Biochemist: The target is Mini-ribonuclease 3 from Bacillota: MDKKAVKQLSGLTLAYLGDAAWEIQVRTHLVASGLTRPHDLHERATHFVSAKAQAKLVKHLLDSQLLTEAEVGIFKRGRNSQSHSSAKNADIHSYRLATGLEALMGYLYLVDSDRFQTLTQASFAYLEEDKDES

The starting nanobody is: QLQLVESGGGLVQAGGSMRLSCAASGTISVKIWGWHRQAPGKQRELVARIYVELANYDDSVKGRFTISRDNTKNTVYLQMNSLKVEDTAVYYCAANSSRDGTPSGEYDYWGQGTQVTVSS

Predicted complex (target, then binder):
């Protein structure tokens, strides 16, 4: 797709694509690591695809200032697209952060495959080193 | 405990290139590396940072500077190309041993700095 057209996509549309793009990278990563049994693949994948995992990851990327201004803007578009539920607990906060990350993933998947790969590899390094999954 | 030692600074003509190195001594693994600089009379500013292969740069150096690291040597590098007089500053290496970032580019460890002087 044309980069100009991609920049006009809503945060939810980008996150829709990013969810699938991230999932494929996670599944490829796990199969490449030598896991072959469906139970092991499923159980391990939750440590990468859960809203809690994605929220922790994107907080790392933001706090470390590893994202460009443009990337932060796309993240915010996804995070803000379902801007709140005023009576919700921390699960809603994690969901919004995860949606922001997915929007960023969808954006990079469409416009910058090298940056997408670099971001996913750093993300896997972060999540693989996270021994405390709480 | 961790000590950072920068090297590679000096005098270079505008348009030239220079490579800075920063080695971490001690047993602690560095997670996030940064390069900062401070020109005379200016505040210290971020130049570049890296986590794994994921890097981010200040707009003033994009396309000219490259941050990289060598895990086997616990070392970070800053390759500086197409140098300008405005790049003249003391360059500081910075490091975090934690994966959790700190706001505003604050780091757990800082080097003593190396002078880079770009002459016209």
């Amino acid at each position: 797709m044309d980069k100009k057209a991609v920049k006009q996509l809503s945060g939810l549309t980008l996150a829709y694509l990013g969810d699938a793009a991230w999932e494929i990278q996670v599944r490829t990563h796990l199969v490449a690591s030598g896991l072959t049994r469906p139970h092991d693949l499923h159980e391990r994948a939750t440590h990468f695809v859960s809203a809690k995992a994605q929220a922790k990851l994107v907080k790392h990327l933001l706090d470390s200032q590893l994202l460009t201004e443009a990337e932060v803007g796309i993240f915010k578009r996804g995070r803000n697209s379902q801007s709140h539920s005023s009576a919700k607990n921390a699960d809603i906060h994690s969901y919004r952060l995860a949606t922001g990350l997915e929007a960023l993933m969808g954006y990079l998947y469409l416009v910058d495959s090298d940056r997408f790969q670099t971001l996913t590899q750093a993300s896997f390094a972060y999540l693989e080193e996270d021994k405390d999954e709480s | 405990q961790l000590q950072l030692v920068e090297s590679g600074g000096g005098l270079v003509q505008a348009g030239g290139s220079m490579r800075l190195s920063c080695a971490a001594s001690g047993t602690i693994s560095v997670k996030i590396w940064g390069w900062h600089r401070q020109a005379p009379g200016k505040q210290r500013e971020l130049v570049a940072r890296i986590y794994v292969e994921l890097a981010n740069y200040d707009d003033s150096v994009k396309g000219r500077f490259t941050i990289s690291r060598d895990n086997t040597k616990n070392t970070v590098y800053l390759q500086m190309n197409s140098l300008k007089v405005e790049d003249t500053a003391v360059y500081y290496c910075a490091a975090n041993s934690s994966r959790d970032g700190t706001p505003s580019g604050e780091y757990d460890y800082w080097g003593q700095g190396t002078q880079v002087t770009v002459s016209s």

Structural biologist: Every structure and binding effect we discuss is a computational prediction, not a measurement.

Biochemist: Numbering sequentially along each chain, the first nanobody mutant is I32->P/A55->Y/G101->Y. I32 in CDR1 and G101 in CDR3 graze the target around H60 and S64, while the backbone of A55 in CDR2 hydrogen-bonds to target R115. What happens?

Structural biologist: It is predicted to bind far worse than the start, which remains the current lead. No reliable complex emerges. Proline may distort CDR1, or the tyrosines may crowd the interface.

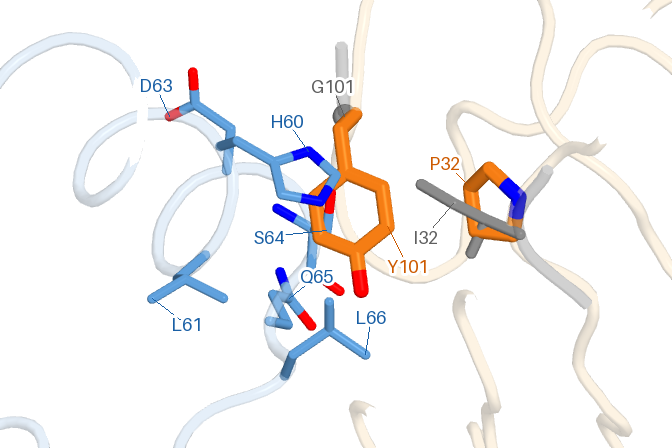
G101->Y/I32->P on the starting pose near target H60 and S64, with old side chains gray, new ones orange and target residues blue. The close-ups each come from a single predicted structure, whose polar contacts are dashed; only those that persist from model to model count as bonds in the text.

Biochemist: What about N96->V/G101->V in CDR3? N96 has no stable contact, and G101 brushes target H60, D63 and S64.

Structural biologist: Predicted affinity is higher, making this the current lead. V101 rests against target D63 and S64, perhaps filling space that glycine leaves empty. V96 makes no lasting contact but could shape the loop, so neither gets sole credit.

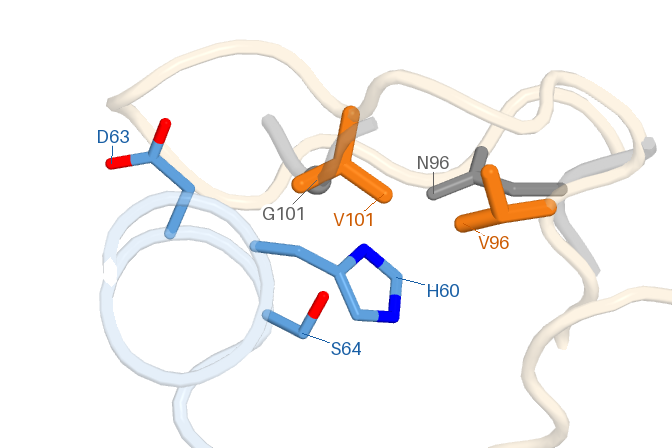
G101->V/N96->V with target H60, D63 and S64.

Biochemist: And R49->Y/Y51->W/E53->S in CDR2? R49 hydrogen-bonds to the target's S64 backbone, Y51 nestles among target H60, L66, A122 and Y126, and E53 skims target T118.

Structural biologist: The predicted effect is strongly negative, with no dependable binding mode. Tryptophan may be too large for the tyrosine's site, though any of the three could contribute.

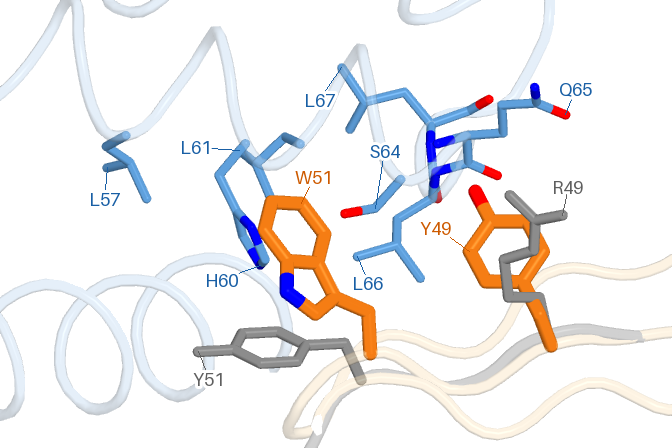
Y51->W/R49->Y on the earlier pose, near target H60, S64 and L66.

Biochemist: K31 in CDR1 forms a salt bridge with target E129. How does K31->N fare?

Structural biologist: It is predicted to bind much worse and cannot be placed with confidence. Asparagine is shorter and neutral, suggesting that the current lead relies on a positive charge reaching target E129.

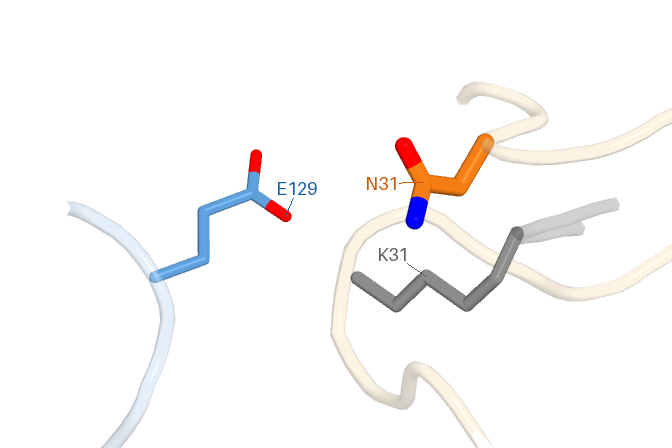
K31->N with target E129.

Biochemist: K31->M/Y51->S/L54->V changes that lysine, the packed tyrosine, and L54, which lies against target L66, R115, L119 and A122. The result?

Structural biologist: Predicted affinity is far lower, and the new contacts are uncertain. Losing a charge while shrinking two packing side chains offers several possible causes.

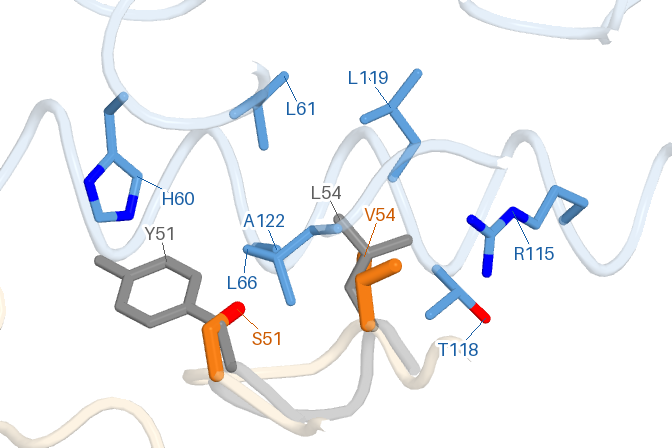
L54->V/Y51->S on the earlier pose, near target L66, L119 and A122.

Biochemist: Take Y51->M/N56->Y. Near the tyrosine's site, N56 hydrogen-bonds to the target backbone at Q65 and L67 and touches L66 and T68 there.

Structural biologist: That pair is predicted to be severely damaging, leaving no trustworthy structure. Methionine lacks the aromatic ring, and tyrosine probably cannot reproduce the compact amide's hydrogen bonds.

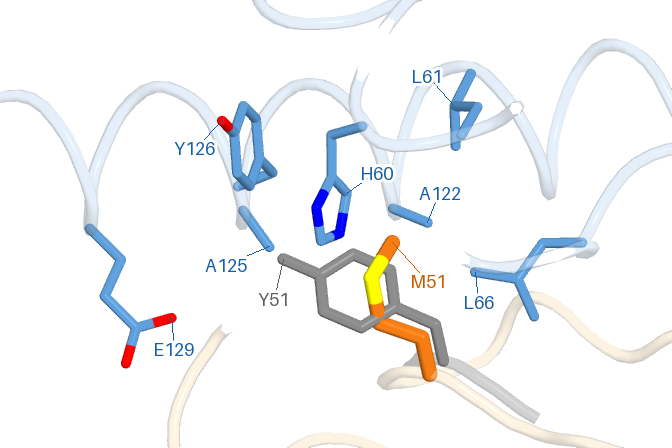
Y51->M with target H60, L66, A122 and Y126.

Biochemist: What does Y51->Q do alone, replacing the ring beside target L66 and Y126?

Structural biologist: It is predicted to bind far worse, with no settled orientation. This isolates position 51: a flexible, polar glutamine probably cannot cover that largely hydrophobic patch as tyrosine does.

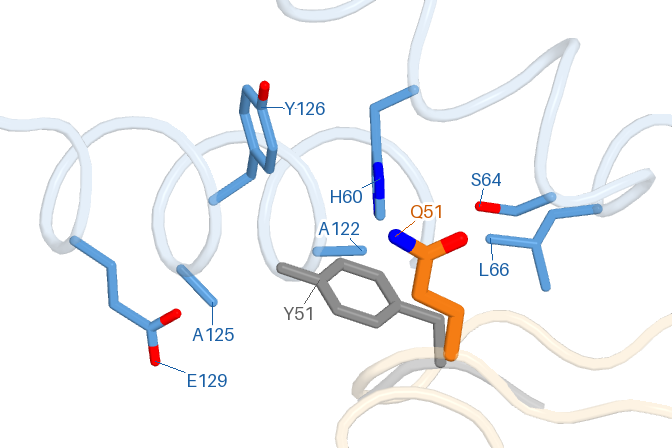
Y51->Q on the earlier pose, near target L66, A122 and Y126.

Biochemist: And Y51->Q/A55->Q/T102->H? It also changes the alanine beside target R115 and a CDR3 threonine that just reaches target D63.

Structural biologist: Predicted affinity is much lower than the current lead's, and the geometry is unresolved. Y51->Q could account for that alone, so we learn little about its companions.

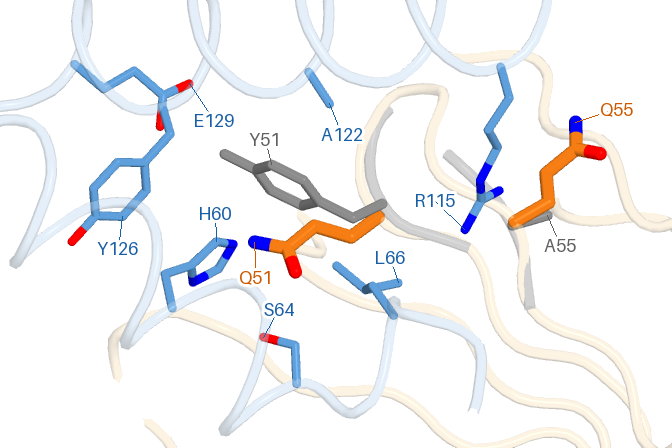
Y51->Q/A55->Q on the earlier pose, near target L66, R115 and Y126.

Biochemist: Y51->T/L54->I/R99->Y alters both CDR2 residues covering target L66 and A122. R99 in CDR3 contacts target Y126 and E129 and forms a salt bridge with D130. What follows?

Structural biologist: The predicted effect is large and negative, without a credible complex. The beta-branched threonine and isoleucine may fit poorly, and tyrosine cannot keep the salt bridge.

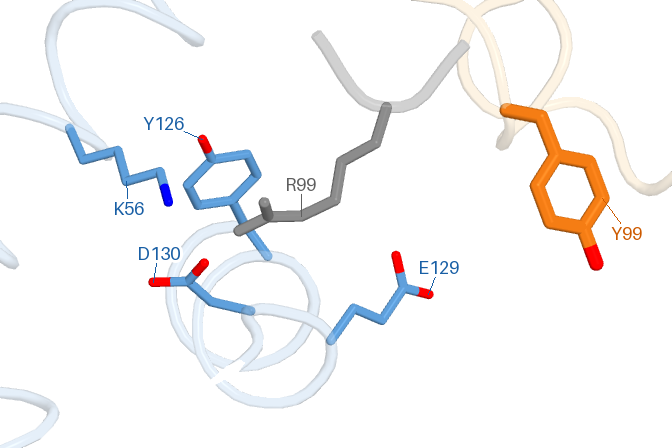
R99->Y on the earlier pose, near target Y126, E129 and D130.

Biochemist: How about A55->S/N56->P, where the old residues hydrogen-bond to target R115 and the backbone of target Q65 and L67?

Structural biologist: It is predicted to be highly damaging, and its contacts cannot be assigned. Proline removes the side-chain amide and constrains the backbone, a plausible cause, although serine may contribute.

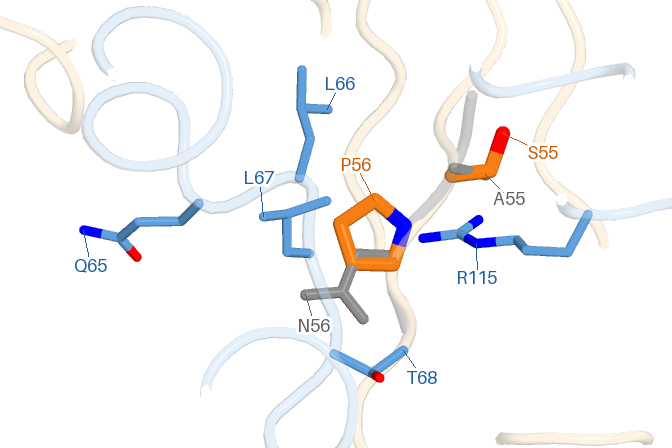
N56->P/A55->S on the earlier pose, near target Q65, L67 and R115.

Biochemist: V30 in CDR1 has no persistent target contact. What does V30->K do?

Structural biologist: This mutant is predicted to bind better and becomes the current lead. K30 lies against target E129, which loses its salt bridge to K31 but gains a hydrogen bond from Y51. The nanobody's P103 also meets target D63. Lysine probably suits the acidic surroundings, though the benefit may come from the wider rearrangement.

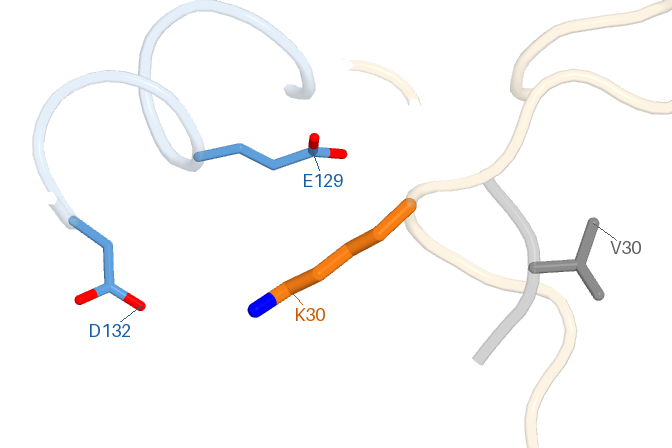
V30->K near target E129 and D132, with the old binder laid onto the new pose.

Biochemist: Consider K31->Y/I32->V/W33->M. Of these CDR1 residues, only I32 now holds steady contacts, with target H60 and S64.

Structural biologist: The combination is predicted to be advantageous and carries forward as the current lead. V32 keeps only target S64, and the other two make no regular contact, so the contacts don't explain the gain. K31 may be dispensable now that K30 sits by target E129.

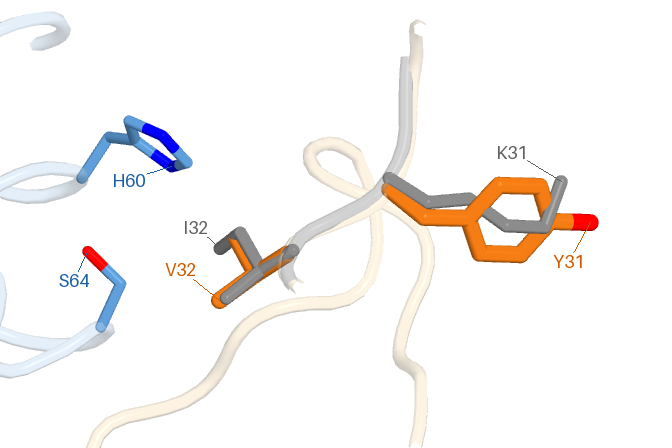
I32->V/K31->Y with target H60 and S64.

Biochemist: What of L54->R/N56->Y? L54 sits among target L66, R115, T118, L119 and A122, while N56 holds the target's loop backbone.

Structural biologist: Predicted affinity is far lower, with no convincing placement. Arginine would bring charge into a greasy site beside target R115, and tyrosine would probably disrupt the backbone bonds.

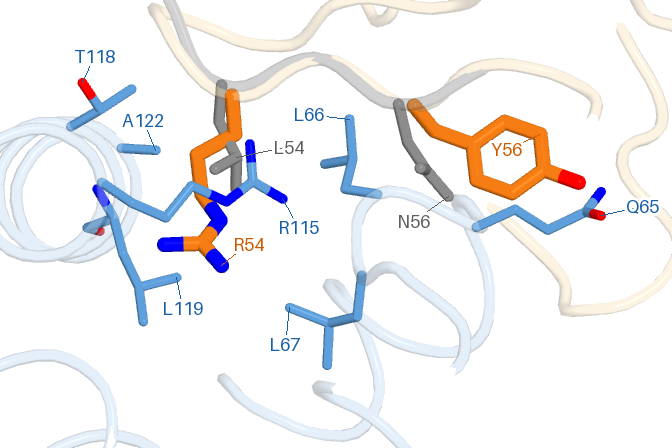
L54->R/N56->Y on the earlier pose, near target L66, L67 and R115.

Biochemist: And L54->N alone, at that same site?

Structural biologist: It is predicted to bind much worse, and no clear interface emerges. Asparagine is close to leucine in size but polar, which suggests that hydrophobic packing matters here.

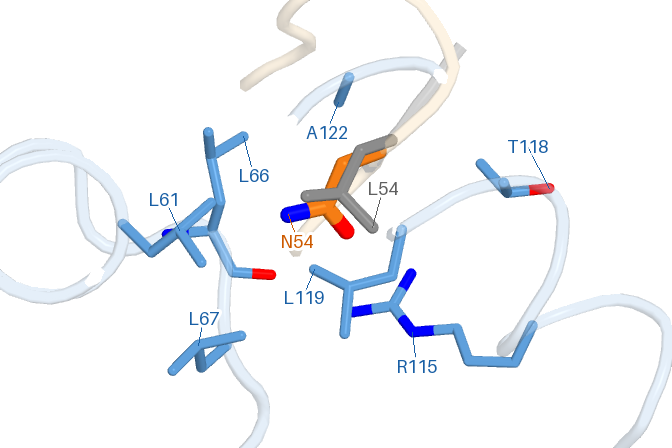
L54->N on the earlier pose, near target L66, L119 and A122.

Biochemist: Next is Y51->R/E53->S/T102->M. Besides packing, Y51 hydrogen-bonds to target E129 and the Y126 backbone. E53 and T102 lightly touch target T118 and D63, respectively.

Structural biologist: The predicted effect is sharply negative, leaving the arrangement unknown. Arginine probably suits the tyrosine's hydrophobic site poorly, but its effect is not isolated.

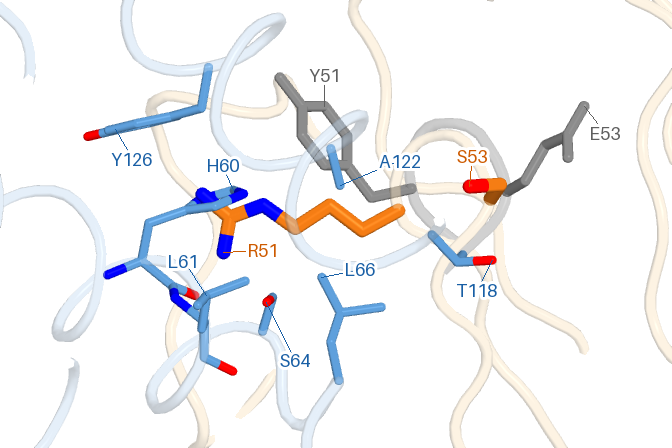
Y51->R/E53->S on the earlier pose, near target L66, T118 and Y126.

Biochemist: How does V52->P/S98->L/P103->S compare? V52 touches target A122, S98 hydrogen-bonds to target E129, and P103 leans on target D63.

Structural biologist: It is predicted to be very damaging, with no reliable model of the contacts. Leucine cannot supply serine's hydrogen bond, and adding one proline while removing another could reshape both loops.

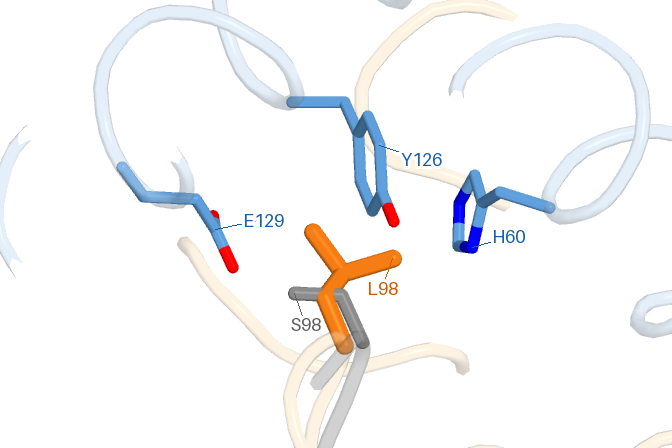
S98->L on the earlier pose, near target H60, Y126 and E129.

Biochemist: And R49->L/R99->H? R49 now hydrogen-bonds to the target's Q65 backbone, and R99 forms a salt bridge with target E133.

Structural biologist: The pair is predicted to be tolerated, with about the same affinity, so the current lead stays. L49 contacts target Q65 and L66, while H99 meets target Y126, E129 and D130 and bonds to the Y126 backbone. These gains may offset the lost arginine interactions and some lost packing elsewhere.

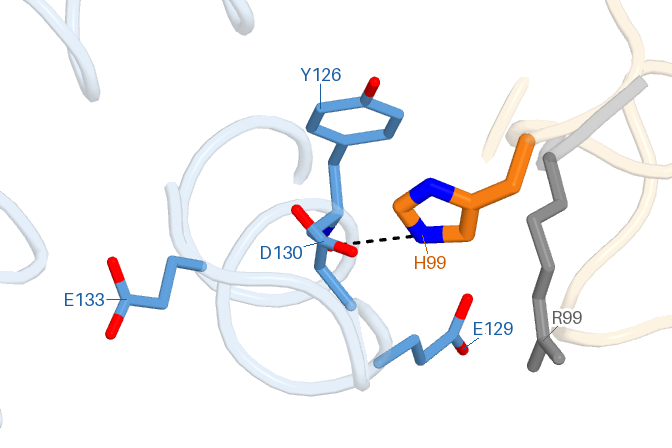
R99->H with target Y126, E129, D130 and E133.

Biochemist: Which design ranks highest overall?

Structural biologist: The one carrying V30->K/K31->Y/I32->V/W33->M/N96->V/G101->V. It is predicted to bind far better than the start, with a confidently modelled interface: QLQLVESGGGLVQAGGSMRLSCAASGTISKYVMGWHRQAPGKQRELVARIYVELANYDDSVKGRFTISRDNTKNTVYLQMNSLKVEDTAVYYCAAVSSRDVTPSGEYDYWGQGTQVTVSS

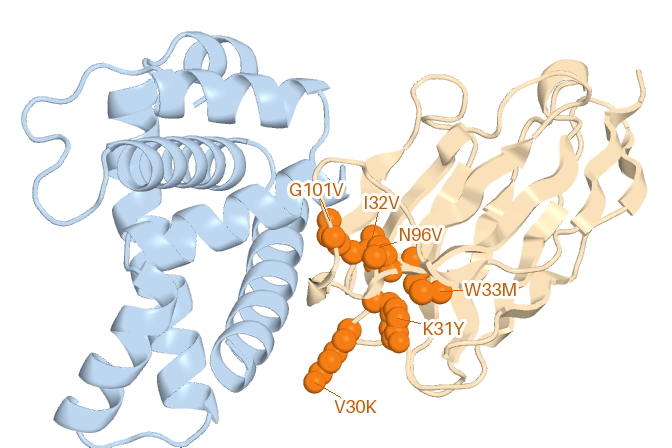
The final complex, with the target pale blue, the nanobody pale orange and side chains that differ from the start as orange spheres.

Biochemist: What does this target want from a binder?

Structural biologist: The predictions favor a CDR2 core with tyrosine at 51 and leucine at 54, covering the hydrophobic patch around target L66, L119, A122 and Y126. Single substitutions support both. They also favor asparagine at 56 for bonding to the target's loop backbone, though that evidence comes only from combinations.

Around this core, they favor a CDR1 lysine near target E129, preferably at 30. More tentatively, they favor a small hydrogen-bonding residue at 98 and compact nonpolar residues at 101 and 103 against target D63. Positions 49 and 99 allow some variation. The predictions argue against polar replacements at 51 or 54, against leaving target E129 without a nearby lysine and, less certainly, against new prolines in the contacting loops.